The starting design is a nanobody modelled against a bacterial thiol-disulfide isomerase/thioredoxin-like protein.

Target: MISVKVLGPGCKKCQTLESKVREIVSKNNIDAVVEKVTDIQEMMNYGIMMTPGLVINDQVKSFGIVPKEDQILKWLNGG

Starting binder: EVQLQASGGGLVQPGGSLRLSCAASGIILSIVQMSWYRQAPGKQREVVATIYSDGGTAYQDSVEGRFTISRDMAKNTVYLQMNSLKPEDTAVYFCNAFVRTGSYRSYWGQGTQVTVSS

In silico complex, binder last:
């Protein structure tokens, strides 16, 4: 089971990223748990100073920008 | 020691083009995430474009289709080609490296000023 965290206080880009991730997971039948994280301390622990953040299996993949769908899918598939 | 040297800024008319360069030392581009940020006066610094370690790219909506981030592995340099520049693109531009070896770390270059005015 893949752990996906979308980090951010709920900004427009944060909402866009969360929706995009959930859609990709659903559309591709990926065994993942998607969690929205608003806790500032947890964001700082990942070293993220710009939202939205995308963390997959405890690895920071992106921050401050909304990645393209094919990039997110690549990361979900172990890329 | 990681060092990032940003250059290529200047004054340009609306519709013009500039190419920013970020020469990197002390890091290997294939294992880091490189980004261009910008900060306009009185505004928060924002991510403009990112190139991931695998070569994938992402752009802020307001610049997509106009800006292109790329890298030259032989020169250890990241570029931002900025076309169809608008006054709202006026800002200090910074390059950033995000490193995932051990703890996560960000490294910043000095800013280069881009001014778009008629």

Numbering runs sequentially along each chain, not by an antibody scheme. The structures and effects on binding described here are computed estimates, and none has been measured.

The binder lies across a target strand and its neighbouring loops and helices. In CDR3, Phe98 rests on target Val60 and Phe63, and Tyr104 on Tyr46 and Val60. In CDR2, Tyr52 meets target Ser62, Gln71 and Trp75, Asp54 reaches Gln71, and Ala58 touches Ile65. Framework Tyr37 and Val47 cover target Met50, Gly64 and Ile65. Each mutant is made from the best design so far, called the parent.

## Mutant 1

Problem: How does p.Gly56His compare with the parent in affinity?

Solution: It is predicted to fall short. Gly56 in CDR2 only grazes target Gln71, and with histidine the binder cannot be placed reliably. The ring may crowd this spot or restrict a turn that needs glycine's flexibility.

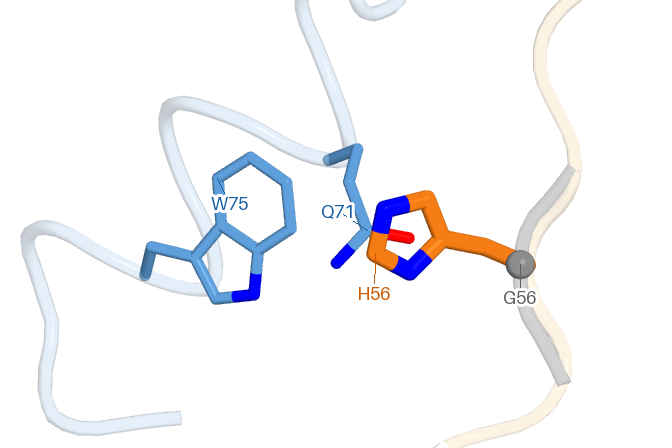
p.Gly56His on the parent's pose near Gln71 and Trp75, with the old side chain gray, the new one orange and target residues blue. In every panel, a dashed line is a polar contact in that particular model; the text counts only contacts that most of the models share.

## Mutant 2

Problem: Does p.Ser30Gly/p.Tyr52Phe/p.Ser106Asn favour or disfavour binding?

Solution: It disfavours predicted binding, and the pose becomes uncertain. Phenylalanine lacks the hydroxyl with which Tyr52 hydrogen-bonds to target Ser62. Ser30 in CDR1 and Ser106 in CDR3 had no lasting contacts, but their share cannot be separated.

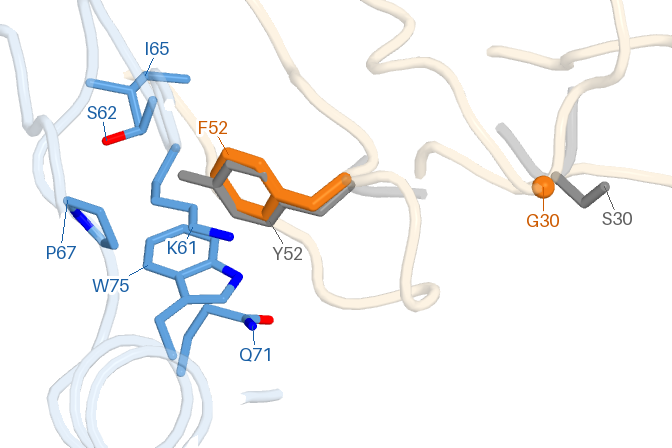
p.Tyr52Phe and p.Ser30Gly, with target Ser62, Gln71 and Trp75.

## Mutant 3

Problem: Should we worry that p.Tyr52Phe/p.Val99Ile might harm binding?

Solution: Yes, binding is predicted to worsen. The same hydroxyl goes, while CDR3 position 99, which does not steadily touch the target, gains a carbon. No dependable pose emerges.

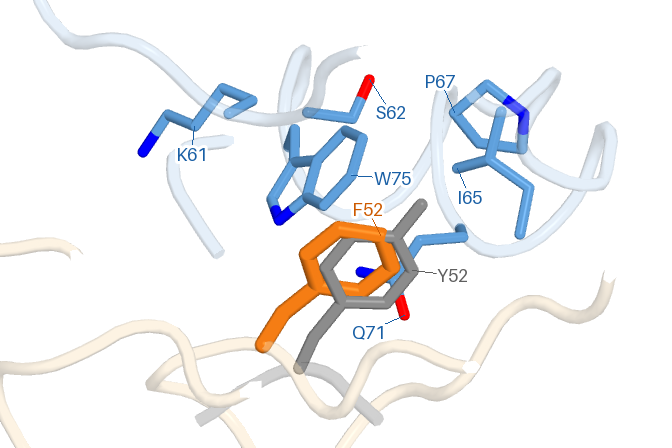
p.Tyr52Phe among target Ser62, Gln71 and Trp75.

## Mutant 4

Problem: Does p.Tyr52Phe/p.Gly102Ser undermine what the parent does well?

Solution: Yes, in the prediction it does, leaving the placement unclear. Besides losing the bond to target Ser62, the binder gives up a flexible CDR3 glycine that had no stable contact. Either could matter.

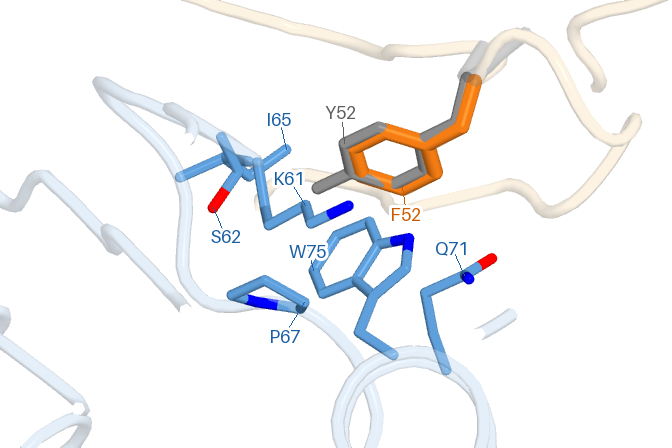
p.Tyr52Phe beside target Ser62, Pro67 and Trp75.

## Mutant 5

Problem: What happens to affinity with p.Met34Thr/p.Tyr52Phe/p.Ser106Asn?

Solution: Predicted affinity falls, again without a settled pose. Met34 in CDR1 had no regular hold on the target. Phe52 is common to these recent losses, but it has not been tested alone.

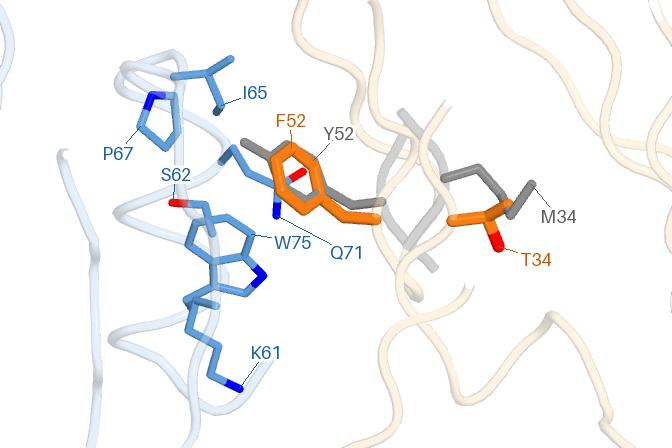
p.Tyr52Phe and p.Met34Thr, with target Ser62, Gln71 and Trp75.

## Mutant 6

Problem: How does p.Thr50Asp/p.Arg100Gly measure up to the parent?

Solution: It is expected to bind less well, and its position is unresolved. Thr50 in CDR2 brushes target Ile65, a nonpolar neighbour that may suit aspartate poorly. Arg100 had no persistent contact, though glycine could loosen CDR3.

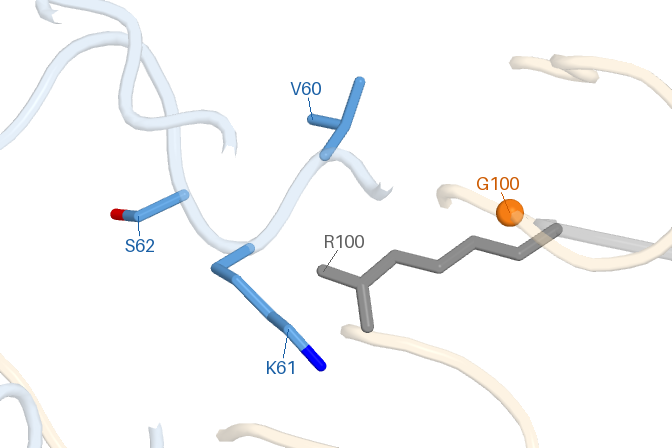
p.Arg100Gly on the parent's pose, near target Val60, Lys61 and Ser62.

## Mutant 7

Problem: Does p.Asp54Lys/p.Tyr59Leu help or hinder binding?

Solution: It hinders modelled binding, with no trustworthy pose. Asp54 hydrogen-bonded to target Gln71, and lysine brings a positive charge near target Lys74, perhaps repelling it. Tyr59, also in CDR2, only skimmed target Ile65.

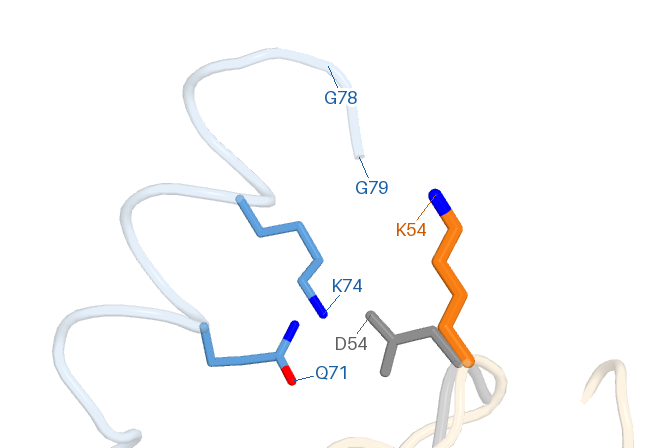
p.Asp54Lys on the parent's pose, near target Gln71 and Lys74.

## Mutant 8

Problem: Is p.Phe98Leu cause for concern?

Solution: Yes, weaker binding is predicted. Phe98 lies against target Val60 and Phe63, and the leucine mutant finds no clear seat. Leucine is hydrophobic too, so the ring's size and flat face probably matter.

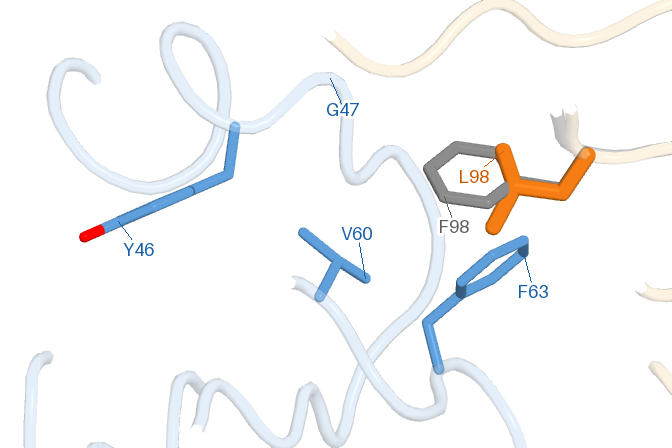
p.Phe98Leu on the parent's pose, by target Val60 and Phe63.

## Mutant 9

Problem: Does p.Tyr52Arg/p.Arg100Gln erode the parent's strengths?

Solution: Yes, the prediction worsens and the pose is doubtful. A flexible, charged chain replaces the ring lying against target Trp75, possibly a poor trade so near Lys74. The second mutation removes a charge that had no steady target partner.

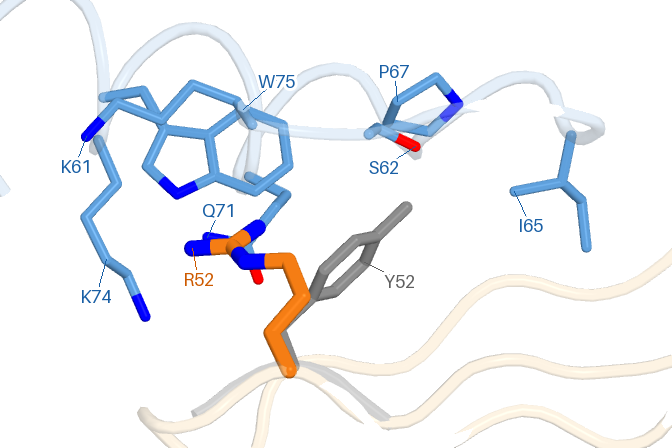
p.Tyr52Arg on the parent's pose, with target Ser62, Lys74 and Trp75.

## Mutant 10

Problem: What becomes of affinity with p.Ala58Leu/p.Phe98Leu?

Solution: Computed affinity drops, and the binder has no reliable placement. Leucine may be too large where Ala58 meets target Ile65, but p.Phe98Leu already does harm alone and could explain the result.

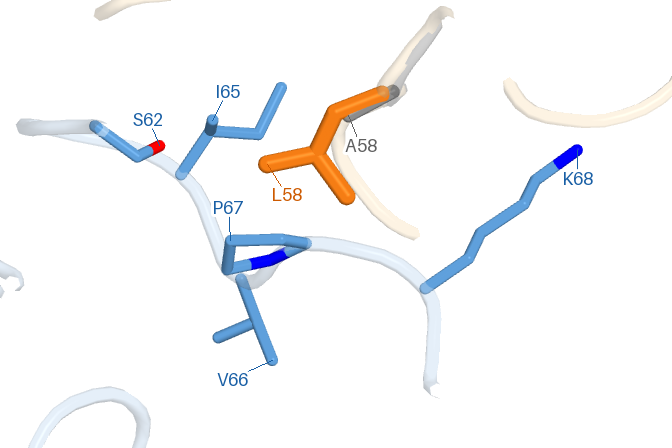
p.Ala58Leu on the parent's pose, near target Ile65 and Lys68.

## Mutant 11

Problem: How does p.Leu29Ser/p.Tyr52Phe/p.Ser106Asn compare with the parent?

Solution: It outperforms the parent in the prediction and replaces it. Asn106, longer than serine, now hydrogen-bonds to the backbone of target Gly47 and touches Met49. Phe52 still leans on Ser62, Gln71 and Trp75 without the hydrogen bond, and Asp54 gains contact with target Lys74.

Mutants 2 and 5 also carried Phe52 and Asn106, so the context matters. Ser29 in CDR1 makes no steady contact, and any help it gives is presumably indirect.

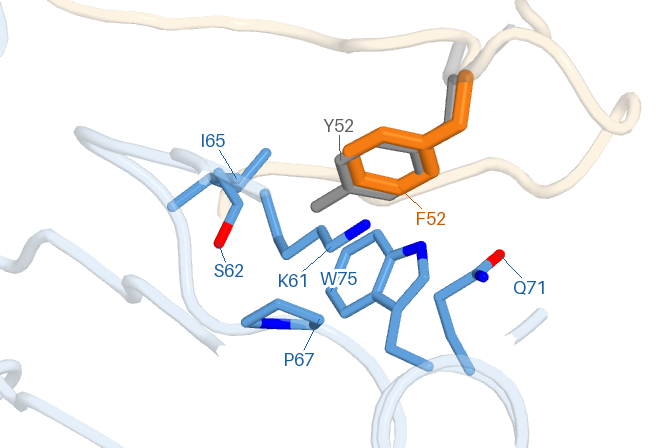
p.Tyr52Phe against target Ser62, Gln71 and Trp75.

## Mutant 12

Problem: Does p.Ser30Gly/p.Met34Thr work for or against binding?

Solution: It favours predicted binding, and both mutations are kept. Neither position holds the target before or after, but nearby binder Gln33 now rests on target Phe63. CDR1 may have settled differently, although the credit cannot be divided.

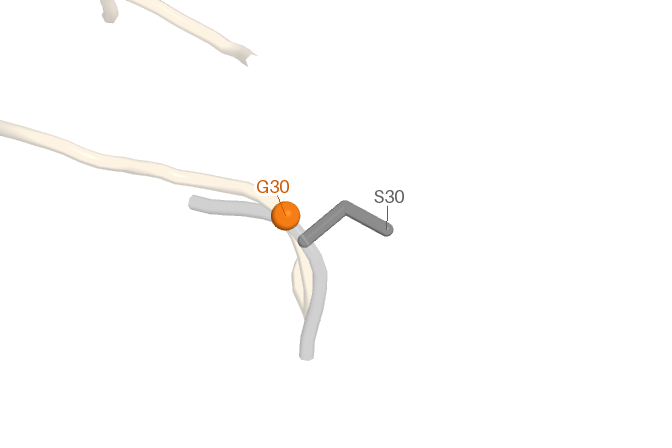
p.Ser30Gly, with no target residue close enough to draw.

## Mutant 13

Problem: Should we fear for binding with p.Val99Ile?

Solution: No, it is expected to enhance binding, and it joins the parent. Ile99 has no more lasting contact than valine did, yet binder Val32 now reaches target Lys61. The larger side chain may support CDR1. This mutation was also part of the losing mutant 3, in a different background.

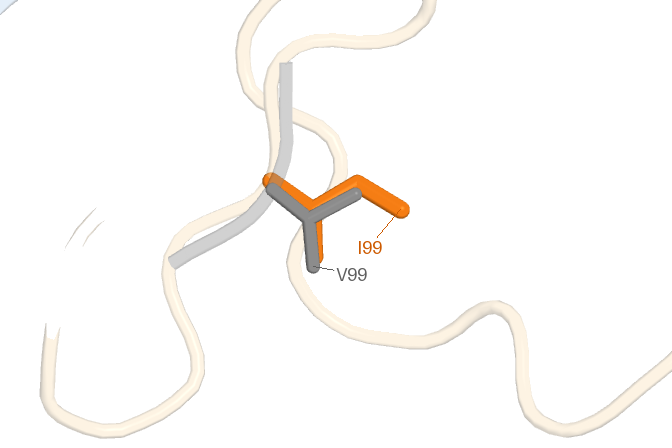
p.Val99Ile, with no target residue near enough to show.

## Mutant 14

Problem: Does p.Asp54Ser/p.Phe98Leu undercut the parent?

Solution: Yes, predicted binding is far worse, with no credible pose. In the parent, Asp54 bonds to target Gln71 and forms a salt bridge with Lys74, which neutral serine cannot do. Leucine also removes the ring that by now touches target Gly47, Val60 and Phe63. Both changes may contribute.

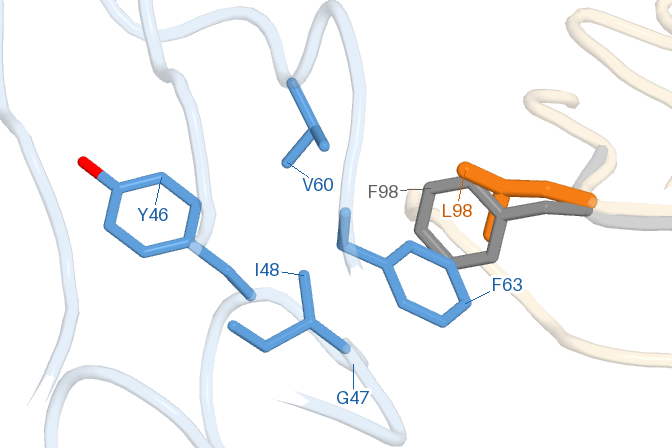
p.Phe98Leu on the parent's pose, near target Gly47, Val60 and Phe63.

## Mutant 15

Problem: How does affinity respond to p.Phe52Leu/p.Phe98Trp?

Solution: Modelled affinity falls steeply, and the pose is indeterminate. Leucine offers less surface than the ring that met target Ser62, Pro67, Gln71 and Trp75. Tryptophan may overfill the space by Val60 and Phe63. Neither effect is isolated.

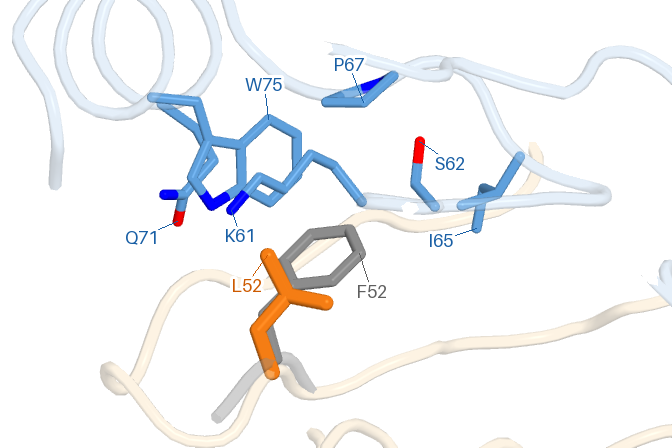
p.Phe52Leu on the parent's pose, among target Ser62, Pro67 and Trp75.

## Mutant 16

Problem: How does p.Gln33Tyr fare against the parent?

Solution: It is predicted to fall far short. Gln33 lay against target Phe63 and hydrogen-bonded to its backbone. Tyrosine still touches Phe63 but bonds to the backbone of Gly47 instead, and the whole binder shifts.

Binder Val47 and Thr50 leave target Ile65 for Phe63, Phe52 picks up target Val60, and Val32 loses Lys61. The bulky ring seems to gain its new contacts at the cost of the overall fit.

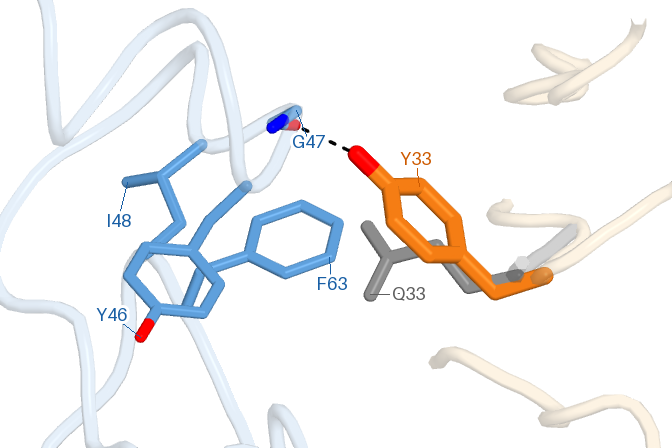
p.Gln33Tyr, with the parent laid onto the new pose, near target Gly47 and Phe63.

## Mutant 17

Problem: Does p.Phe52Tyr/p.Thr57Asn favour or disfavour binding?

Solution: It favours computed binding and becomes the parent. The restored hydroxyl bonds to target Ser62, while the ring keeps Gln71 and Trp75 but no longer touches Pro67. In CDR2, Thr57 only grazed target Lys68, whereas Asn57 hydrogen-bonds to it. Together these bonds plausibly outweigh the lost contacts, including that of binder Thr50 with target Ile65.

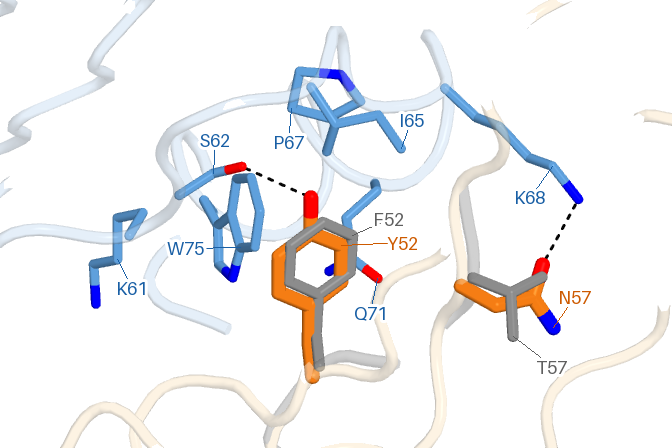
p.Phe52Tyr and p.Thr57Asn, with target Ser62, Lys68 and Trp75.

## What the target wants

The best design overall is mutant 17, which carries p.Leu29Ser/p.Ser30Gly/p.Met34Thr/p.Thr57Asn/p.Val99Ile/p.Ser106Asn. It is predicted to bind far better than the start, with a confidently modelled interface.

Final binder: EVQLQASGGGLVQPGGSLRLSCAASGIISGIVQTSWYRQAPGKQREVVATIYSDGGNAYQDSVEGRFTISRDMAKNTVYLQMNSLKPEDTAVYFCNAFIRTGSYRNYWGQGTQVTVSS

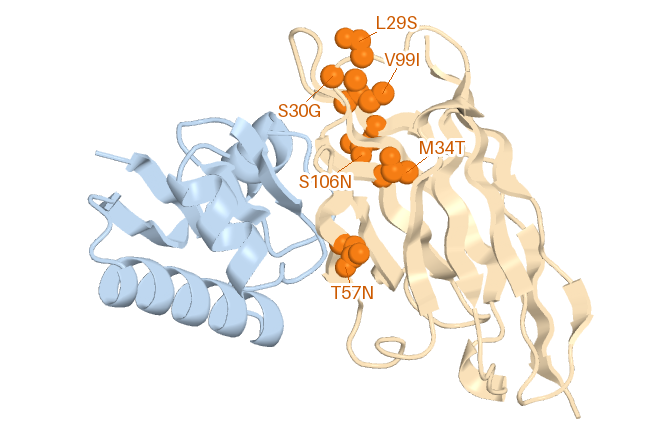
The final complex, with the target pale blue, the binder pale orange and side chains that differ from the start as orange spheres.

The predictions favour aromatic rings along the target's strand: Phe98 against Val60 and Phe63, Tyr104 against Tyr46 and Val60, and a ring at 52 against Ser62, Gln71 and Trp75. Phenylalanine can serve at 52, but the best design has tyrosine. Binder Tyr37, Val47, Ala58 and Trp108 cover the nonpolar loop residues Met49, Met50 and Ile65 of the target.

Polar side chains complete the fit. Gln33 and Asn106 bond to the target backbone at Phe63 and Gly47, acidic Asp54 pairs with Gln71 and Lys74, and Asn57 reaches Lys68. Ser29, Gly30, Thr34 and Ile99 appear to matter indirectly and may depend on their background.

The predictions argue against leucine at 98, tyrosine at 33 and histidine at 56. Less certainly, because these came only in combinations, they discourage losing the ring at 52 or the acid at 54, placing a charge at 50, and adding bulk at 58 or 98.